The target is a YlxR domain-containing protein from Nannocystaceae, and the starting design is a 64-residue minibinder.

Target sequence: MPERTCIGCRVTRDPGGLLRFRRSVDGYIVPATSARTSVGRSAYLCPSYACFQQARKRRAFSRSFAKSGAIHLDPRNDDVWARLWSVTLRDLRGAVERIPTRHPRRRGLEQLLFELSSQPAAPREAVPERSTGTTPASHETAASRQDAPKGEAHHG

Starting design: QEELIRKLARLLAKLEDMKEVVREYFSDDDEKRELLNHIQIITQMIIHNMKNQKKKMKMKEIIQ

The predicted pose of the binder on its target:
């Protein structure tokens, strides 16, 4: 299979290790539901929160589908994340249904899916960028490491 | 607050169980890889939420 490039970190790798996204007919960016029937443009992303944040900052989803028609995309890509979350829960439910009913882990995994459905969250930008009071010691390691490029790129 | 962090930690442990089950019960390499990738990014999001909750707890201790 040909290699694909992550739209977040720009590393080229085996597509089996990447998330895949497509444009719906209505112009939304959706996770691919099946590779077998996928005709047309796809965008690929490492299964990494950092790569999702990089794609958001780079407007990479919009750029990847620029020739495919109109794109409806919020600046923070909250819709992309929400759809990814929803599709993932659906696919995991299907996976759990394949486990033998007697499997000792099946009930725990069903509970996992129920709990996950109650806390989907769009990623929020890191809050503290100037929490450095006068206390010197332990504060500096957290604030500047969070991939935040300073651009406050988001508006409502 | 601390109960939410413990709940998130339990979710992470169960997500590792899910990875094991996917590896055991799915033989199609493409389907398996897709599910593992989806579990991976969900896992990282839960970790991110835990870090945010821990920051909120530290912020409350400092502000009050």
């Amino acid at each position: 299979m040909p290699e694909r490039t992550c739209i977040g970190c720009r590393v080229t790798r085996d597509p089996g290790g990447l998330l895949r996204f497509r444009r719906s007919v209505d112009g939304y960016i959706v996770p691919a539901t099946s590779a077998r029937t996928s005709v047309g443009r796809s965008a690929y992303l490492c299964p990494s929160y950092a790569c999702f944040q990089q794609a958001r900052k780079r407007r990479a989803f919009s750029r990847s589908f620029a020739k495919s028609g109109a794109i409806h995309l919020d600046p923070r890509n909250d819709d992309v994340w929400a759809r990814l979350w929803s599709v993932t829960l659906r696919d995991l439910r299907g996976a759990v249904e394949r486990i033998p009913t007697r499997h000792p882990r099946r009930r725990g995994l069903e509970q996992l899916l129920f709990e996950l459905s109650s806390q989907p969250a769009a990623p929020r930008e890191a809050v503290p960028e100037r929490s450095t009071g006068t206390t010197p010691a332990s504060h500096e390691t957290a604030a500047s490491r969070q991939d935040a490029p300073k651009g406050e790129a988001h508006h409502g | 607050q601390e109960e939410l962090i413990r709940k998130l930690a339990r979710l992470l442990a169960k997500l590792e169980d899910m990875k094991e089950v996917v590896r055991e019960y799915f033989s199609d390499d493409d389907e398996k890889r897709e599910l593992l990738n989806h579990i991976q990014i969900i896992t990282q999001m839960i970790i991110h939420n835990m870090k945010n909750q821990k920051k909120k707890m530290k912020m409350k201790e400092i502000i009050q």

The binder lies against the target with two helices. The first sets L11, L15, M18 and V21 along a largely nonpolar surface that includes target L92, L109 and L112. The second presses I41, I42 and M45 into the region around target W81, L84 and W85. All the complexes described here are computer models, and their binding outcomes are predictions rather than measurements. Each design is compared with its parent, the best design up to that point.

## Design 1

What does L11F/E24Y/F26L/I42L do? Binder L11 rests on target E115 and Q119, E24 grazes H103, F26 lies on A95 and R98, and I42 contacts W85, T88 and L116.

Result: Predicted binding is about the same, and the parent stays. F11 lies on target L112, E115 and L116, while Y24 makes no steady contact. L26 and L42 keep most of the old contacts, so these sites appear to accept other hydrophobic shapes.

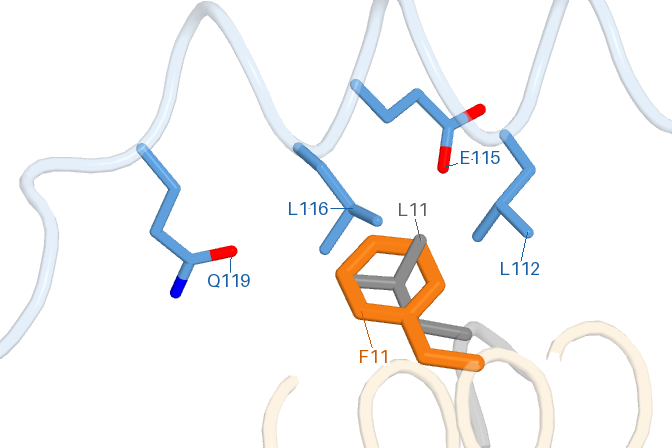
L11F near target L112, E115, L116 and Q119, with the old side chain gray, the new one orange and target residues blue. The close-ups each come from a single predicted structure, whose polar contacts are dashed; the text goes by what most predictions agree on, which may be fewer bonds.

## Design 2

Binder E20 only brushes target R105. What follows from removing its side chain with E20G?

Result: The score hardly moves, so the parent is kept. G20 has no steady contact, and binder D17 forms a salt bridge with target R105, perhaps making up for any loss.

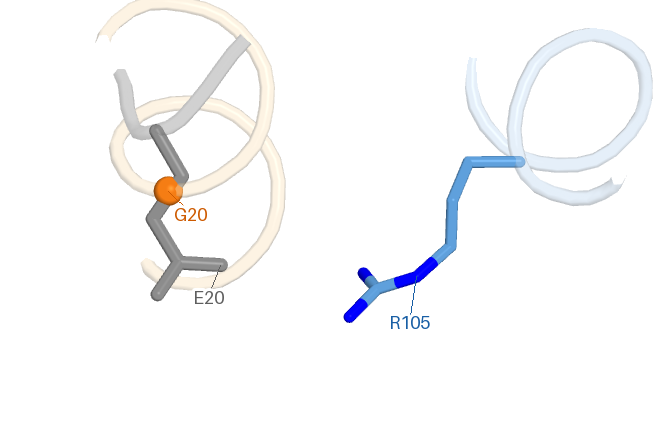
E20G beside target R105.

## Design 3

Binder Q44 touches target S48 and hydrogen-bonds to the backbone of Y49. How does Q44K fare?

Result: The mutation is predicted to improve binding, and this design becomes the parent. K44 lies against target G16, L18, L19 and P47 and hydrogen-bonds to the L18 backbone. Lysine probably suits the site because its long chain can cover nonpolar groups while its amine reaches a backbone oxygen. Elsewhere, binder D17 pairs with target R105.

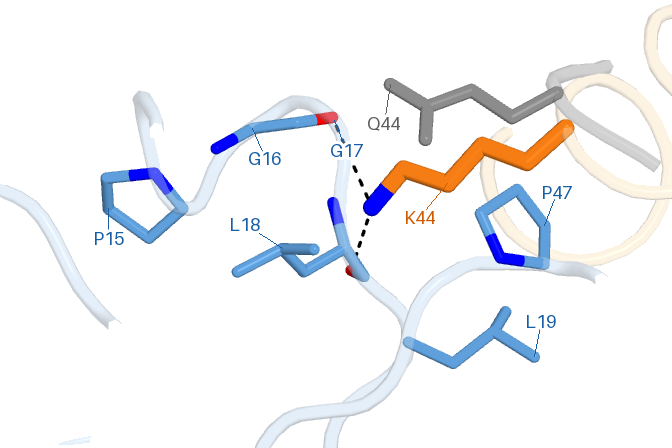
Q44K near target G16, L18, L19 and P47, with the old binder laid onto the new pose.

## Design 4

Binder L11 now contacts target E115 and L116, F26 meets A95 and I99, and I39 touches L92. Binder I42 sits among target W85, T88, L89 and L116. What is the effect of L11K/F26N/I39M/I42E?

Result: This design is far inferior by the score and is dropped. The model finds no reliable placement for it, so there are no new contacts to read. I42E is a plausible cause, since burying a carboxylate among mostly nonpolar residues is costly, but the mutations are not tested separately.

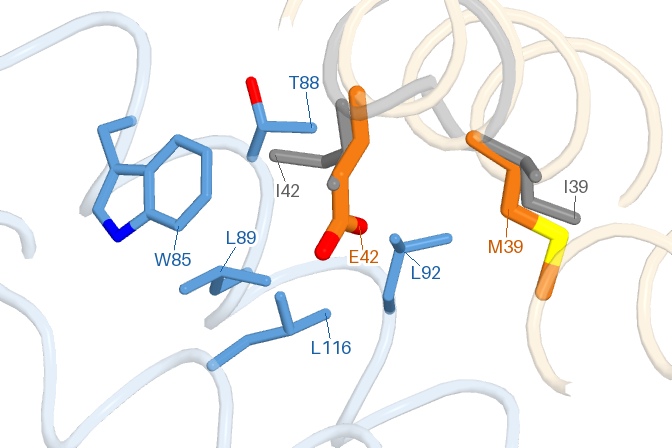
I42E and I39M near target W85, T88, L89, L92 and L116, with the variant laid onto the earlier design's pose.

## Design 5

Binder H38 lies among target T33, T88, D91 and L92, with a hydrogen bond to D91. What happens with H38K?

Result: Superior by the score, this design takes over as parent, carrying Q44K with it. K38 keeps all four neighbors and forms a salt bridge with target D91. Lysine is more reliably positive than histidine, which likely makes it a better partner for the aspartate.

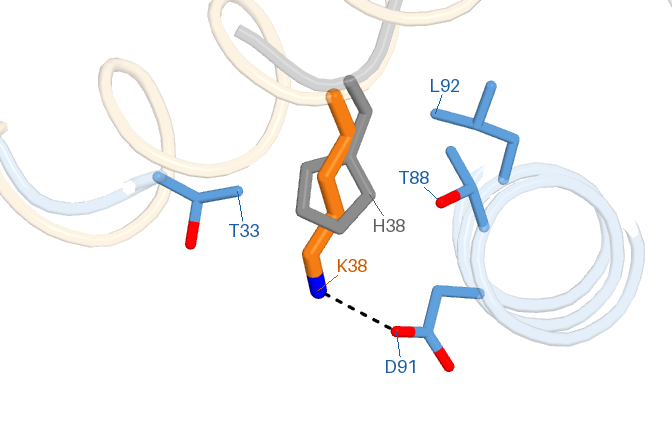
H38K among target T33, T88, D91 and L92.

## Design 6

How does L8V/D17E/E34T/K38L compare? Binder L8 skims target Q119, D17 pairs with R105, E34 touches S34, and K38 pairs with D91.

Result: The set is predicted to impair binding severely and is discarded. E17 keeps its salt bridge, V8 has no steady partner, and T34 just reaches target T33. L38 still meets target T33, T88 and L92 but loses D91. That missing charge pair is the likeliest explanation, although the other mutations may contribute.

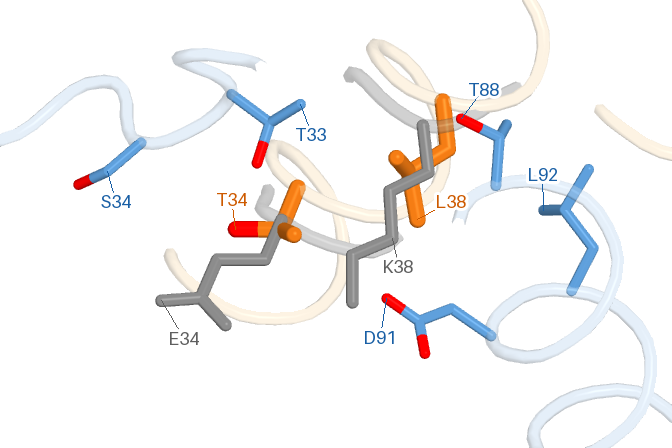
K38L and E34T near target T33, S34, T88, D91 and L92.

## Design 7

Binder D17 forms a salt bridge with target R105, E34 contacts S34, H48 rests on P47 and S48, and K55 has no steady partner. What comes of D17K/E34R/H48E/K55R?

Result: The design is inferior by the score, and the parent stands. K17 puts a positive charge beside target R105, so repulsion may account for part of the decline. R34 grazes target T33, E48 keeps the histidine's neighbors, and R55 remains unengaged.

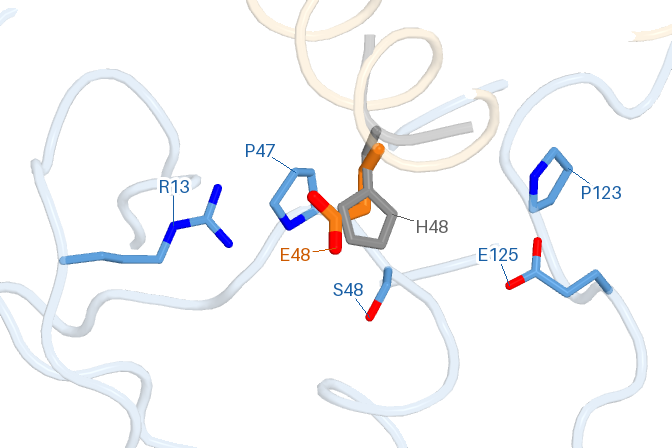
H48E near target P47 and S48.

## Design 8

Binder Y25 leans on target H103 and hydrogen-bonds to it. What does Y25S do?

Result: Predicted binding is essentially unchanged, and the mutation is not kept. S25 only brushes target I99 and H103, while binder V21 gains contact with H103. The aromatic ring seems dispensable here.

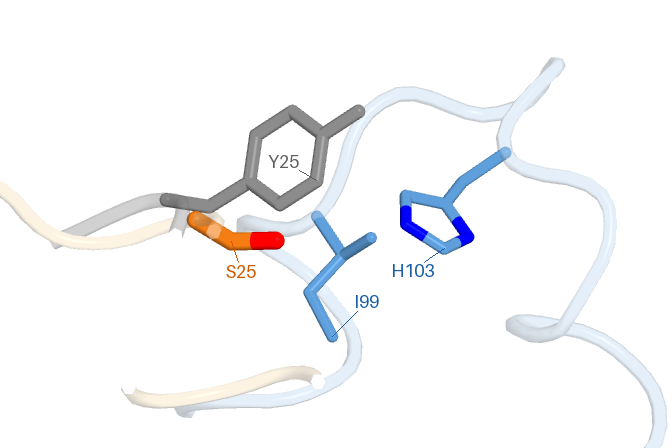
Y25S beside target I99 and H103.

## Design 9

What is the outcome of E31I/R33M/K38M/K55R? Binder E31 and K38 form salt bridges with target R98 and D91, respectively. Binder R33 touches target A35, and K55 makes no steady contact.

Result: These mutations are predicted to impair binding greatly, so the parent remains. M38 keeps the lysine's neighbors but cannot form its salt bridge, and I31 scarcely reaches target R98. M33 still meets target A35, and R55 stays free. Losing two charge pairs probably explains the fall. As in Design 6, nonpolar bulk at binder position 38 looks like a poor substitute for lysine.

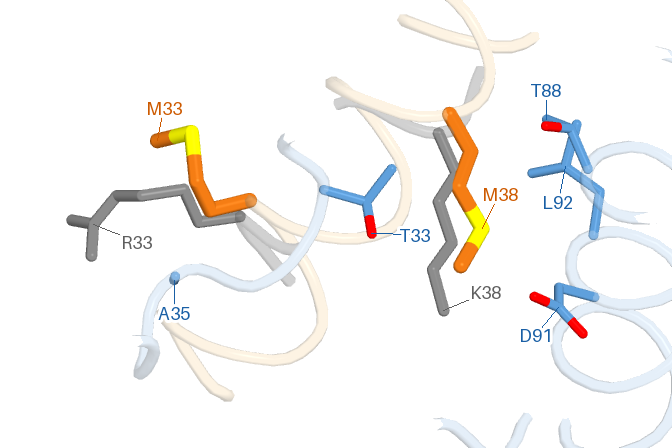
K38M and R33M near target T33, A35, T88, D91 and L92.

## Design 10

Binder R33 rests against target A35. How does R33K perform?

Result: It is level with the parent by the score and is set aside. K33 makes the same contact, which suggests that either long, basic side chain will serve.

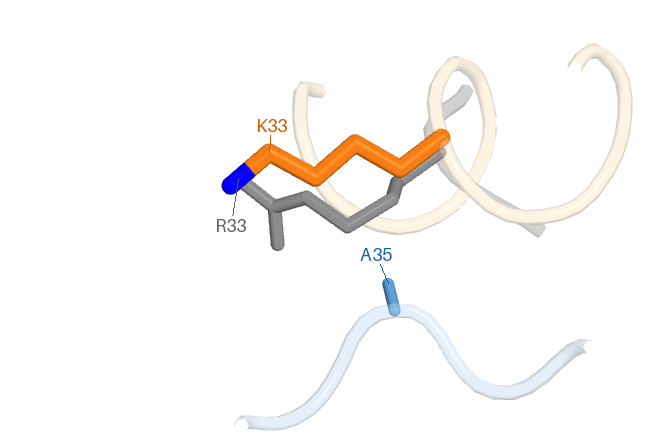
R33K beside target A35.

## Design 11

Binder K55 has no steady contact with the target. What happens when K55E reverses its charge?

Result: No real change in binding is predicted, and the parent is retained. E55 also finds no partner, so the position probably lies outside the working interface.

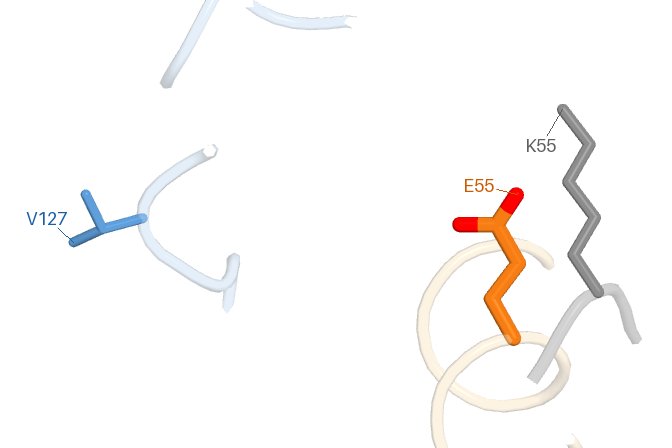
K55E with target V127.

## Design 12

Binder M18 contacts target L92 and L109, and N37 hydrogen-bonds to the T33 backbone. Binder I39 sits on target L92, while K56 skims A126. Where does M18L/N37K/I39Y/K56Q stand?

Result: The combination is predicted to impair binding and is rejected. L18 keeps both contacts, and Q56 remains peripheral. K37 loses the hydrogen bond, and Y39 makes only glancing contact with target L92. Either loss could matter, and this design cannot separate them.

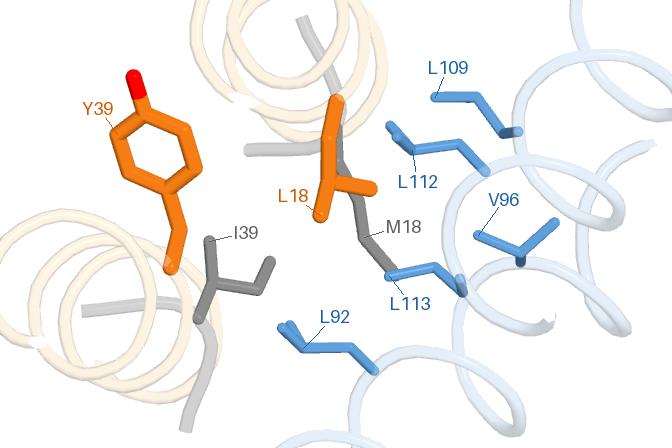
M18L and I39Y near target L92, V96, L109, L112 and L113.

## Design 13

What does D17W/V21M/F26Q/E34T bring? Binder D17 pairs with target R105, V21 lies on R105 and L109, F26 meets A95 and R98, and E34 touches S34.

Result: The score is much the same, so the parent stays. The binder shifts: W17 lies on target R105 and L109, M21 contacts I99, H103 and L109, and T34 hydrogen-bonds to the A35 backbone. Q26 barely reaches its old neighbors, and binder E31 loses its salt bridge with target R98. The new contacts may offset these losses.

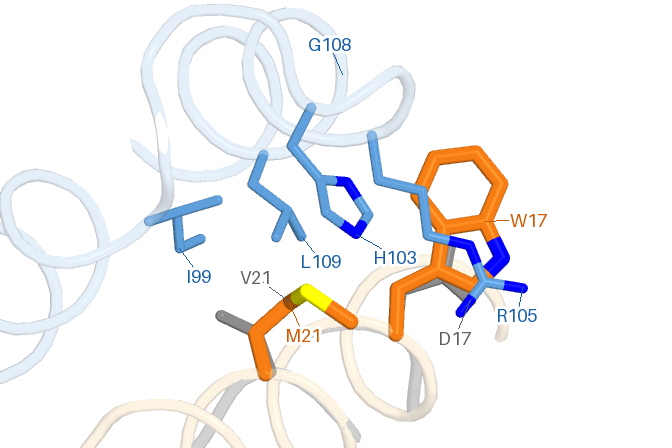
V21M and D17W near target I99, H103, R105 and L109, with the old binder laid onto the new pose.

## Design 14

Binder N52 lightly touches target E125. What is the effect of N52H?

Result: Predicted binding holds steady, and the mutation is not carried forward. H52 contacts target P123 and hydrogen-bonds to E125. These residues belong to a loop that may be too mobile for the added contacts to count for much.

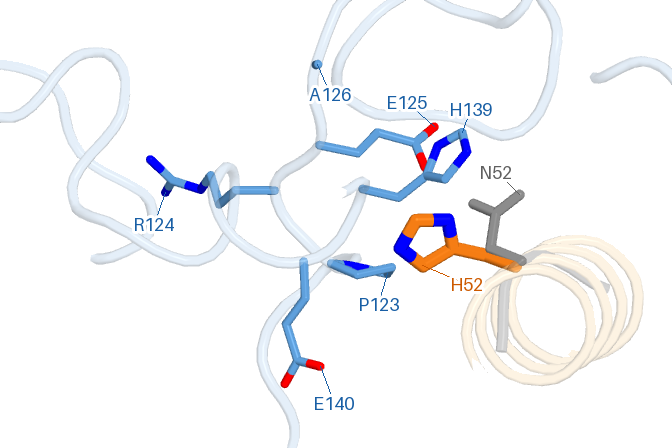
N52H near target P123 and E125.

## Design 15

Binder L11 contacts target E115, L116 and Q119, and Y25 hydrogen-bonds to H103. Binder M45 lies on target W81, L84 and W85, and N49 touches P123. How does L11Q/Y25E/M45I/N49R fare?

Result: Together the mutations are predicted to improve binding, and all four enter the parent. Q11 rests on target L112 and L116 while hydrogen-bonding to E115 and Q119. E25 keeps the bond to target H103, and I45 stays on both tryptophans. R49 lies against target W85 and hydrogen-bonds to the backbone of P120 and A121. The added hydrogen bonds plausibly help, though no single mutation can be credited.

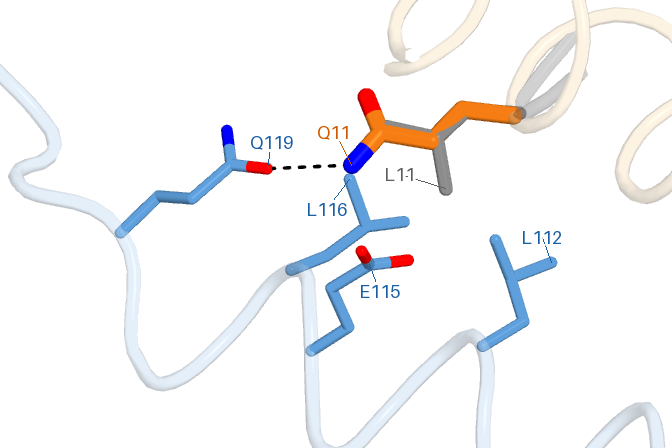
L11Q among target L112, E115, L116 and Q119.

## Design 16

Binder R10 and E31 form salt bridges with target E115 and R98, respectively. Binder E34 touches target S34, and I41 sits on L19 and L84. What follows from R10E/E31F/E34D/I41A?

Result: By the score, this design is far inferior and is not kept. E10 loses contact, F31 meets target R98 without a charge pair, and A41 hardly reaches L19. D34 gains hydrogen bonds to target S34 and the A35 backbone, but these apparently cannot make up for two lost salt bridges and reduced hydrophobic contact.

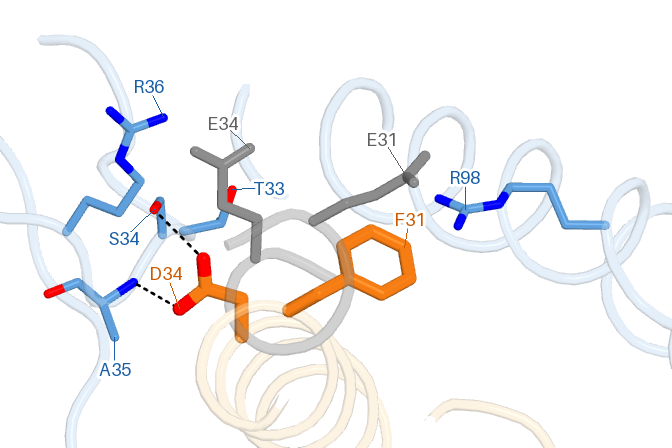
E34D and E31F near target S34, A35 and R98.

## What the predictions favor

The best design is Design 15, which carries L11Q/Y25E/H38K/Q44K/M45I/N49R. It is far superior to the start by the score, and its interface is modeled with confidence.

Final design: QEELIRKLARQLAKLEDMKEVVREEFSDDDEKRELLNKIQIITKIIIHRMKNQKKKMKMKEIIQ

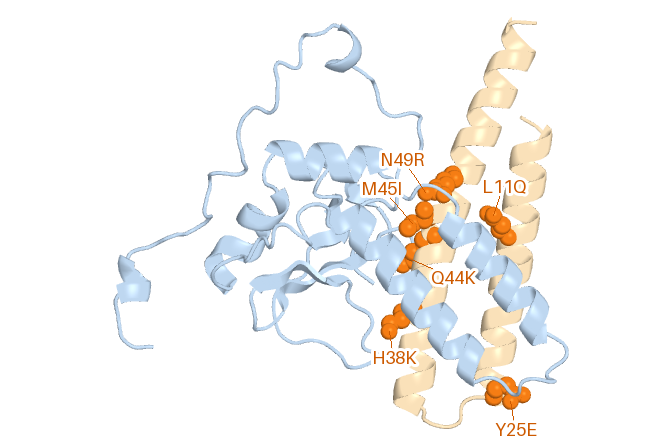
The final complex, with the target pale blue, the binder pale orange and side chains that differ from the start as orange spheres.

The predictions favor a hydrophobic core bordered by well-matched polar groups. Nonpolar binder residues at 15, 18 and 21 cover target L92, L109 and L112, while isoleucines at 39, 41, 42 and 45 meet L19, W81, L84, W85 and L92.

The clearest preferences, each shown by a single mutation, are for lysine at binder 38, pairing with target D91, and lysine at 44, reaching the target backbone at G16 and L18. Evidence from combined mutations also supports glutamine at binder 11, arginine at 49, asparagine at 37, a positive charge at 10 facing target E115, and a negative charge at 31 facing target R98. Binder positions 20, 25, 33, 52 and 55 tolerate the single substitutions tried.

Judging from designs with several mutations, the changes to avoid are a nonpolar residue at binder 38, an acid at 42, a very small side chain at 41, and a positive charge at 17 beside target R105.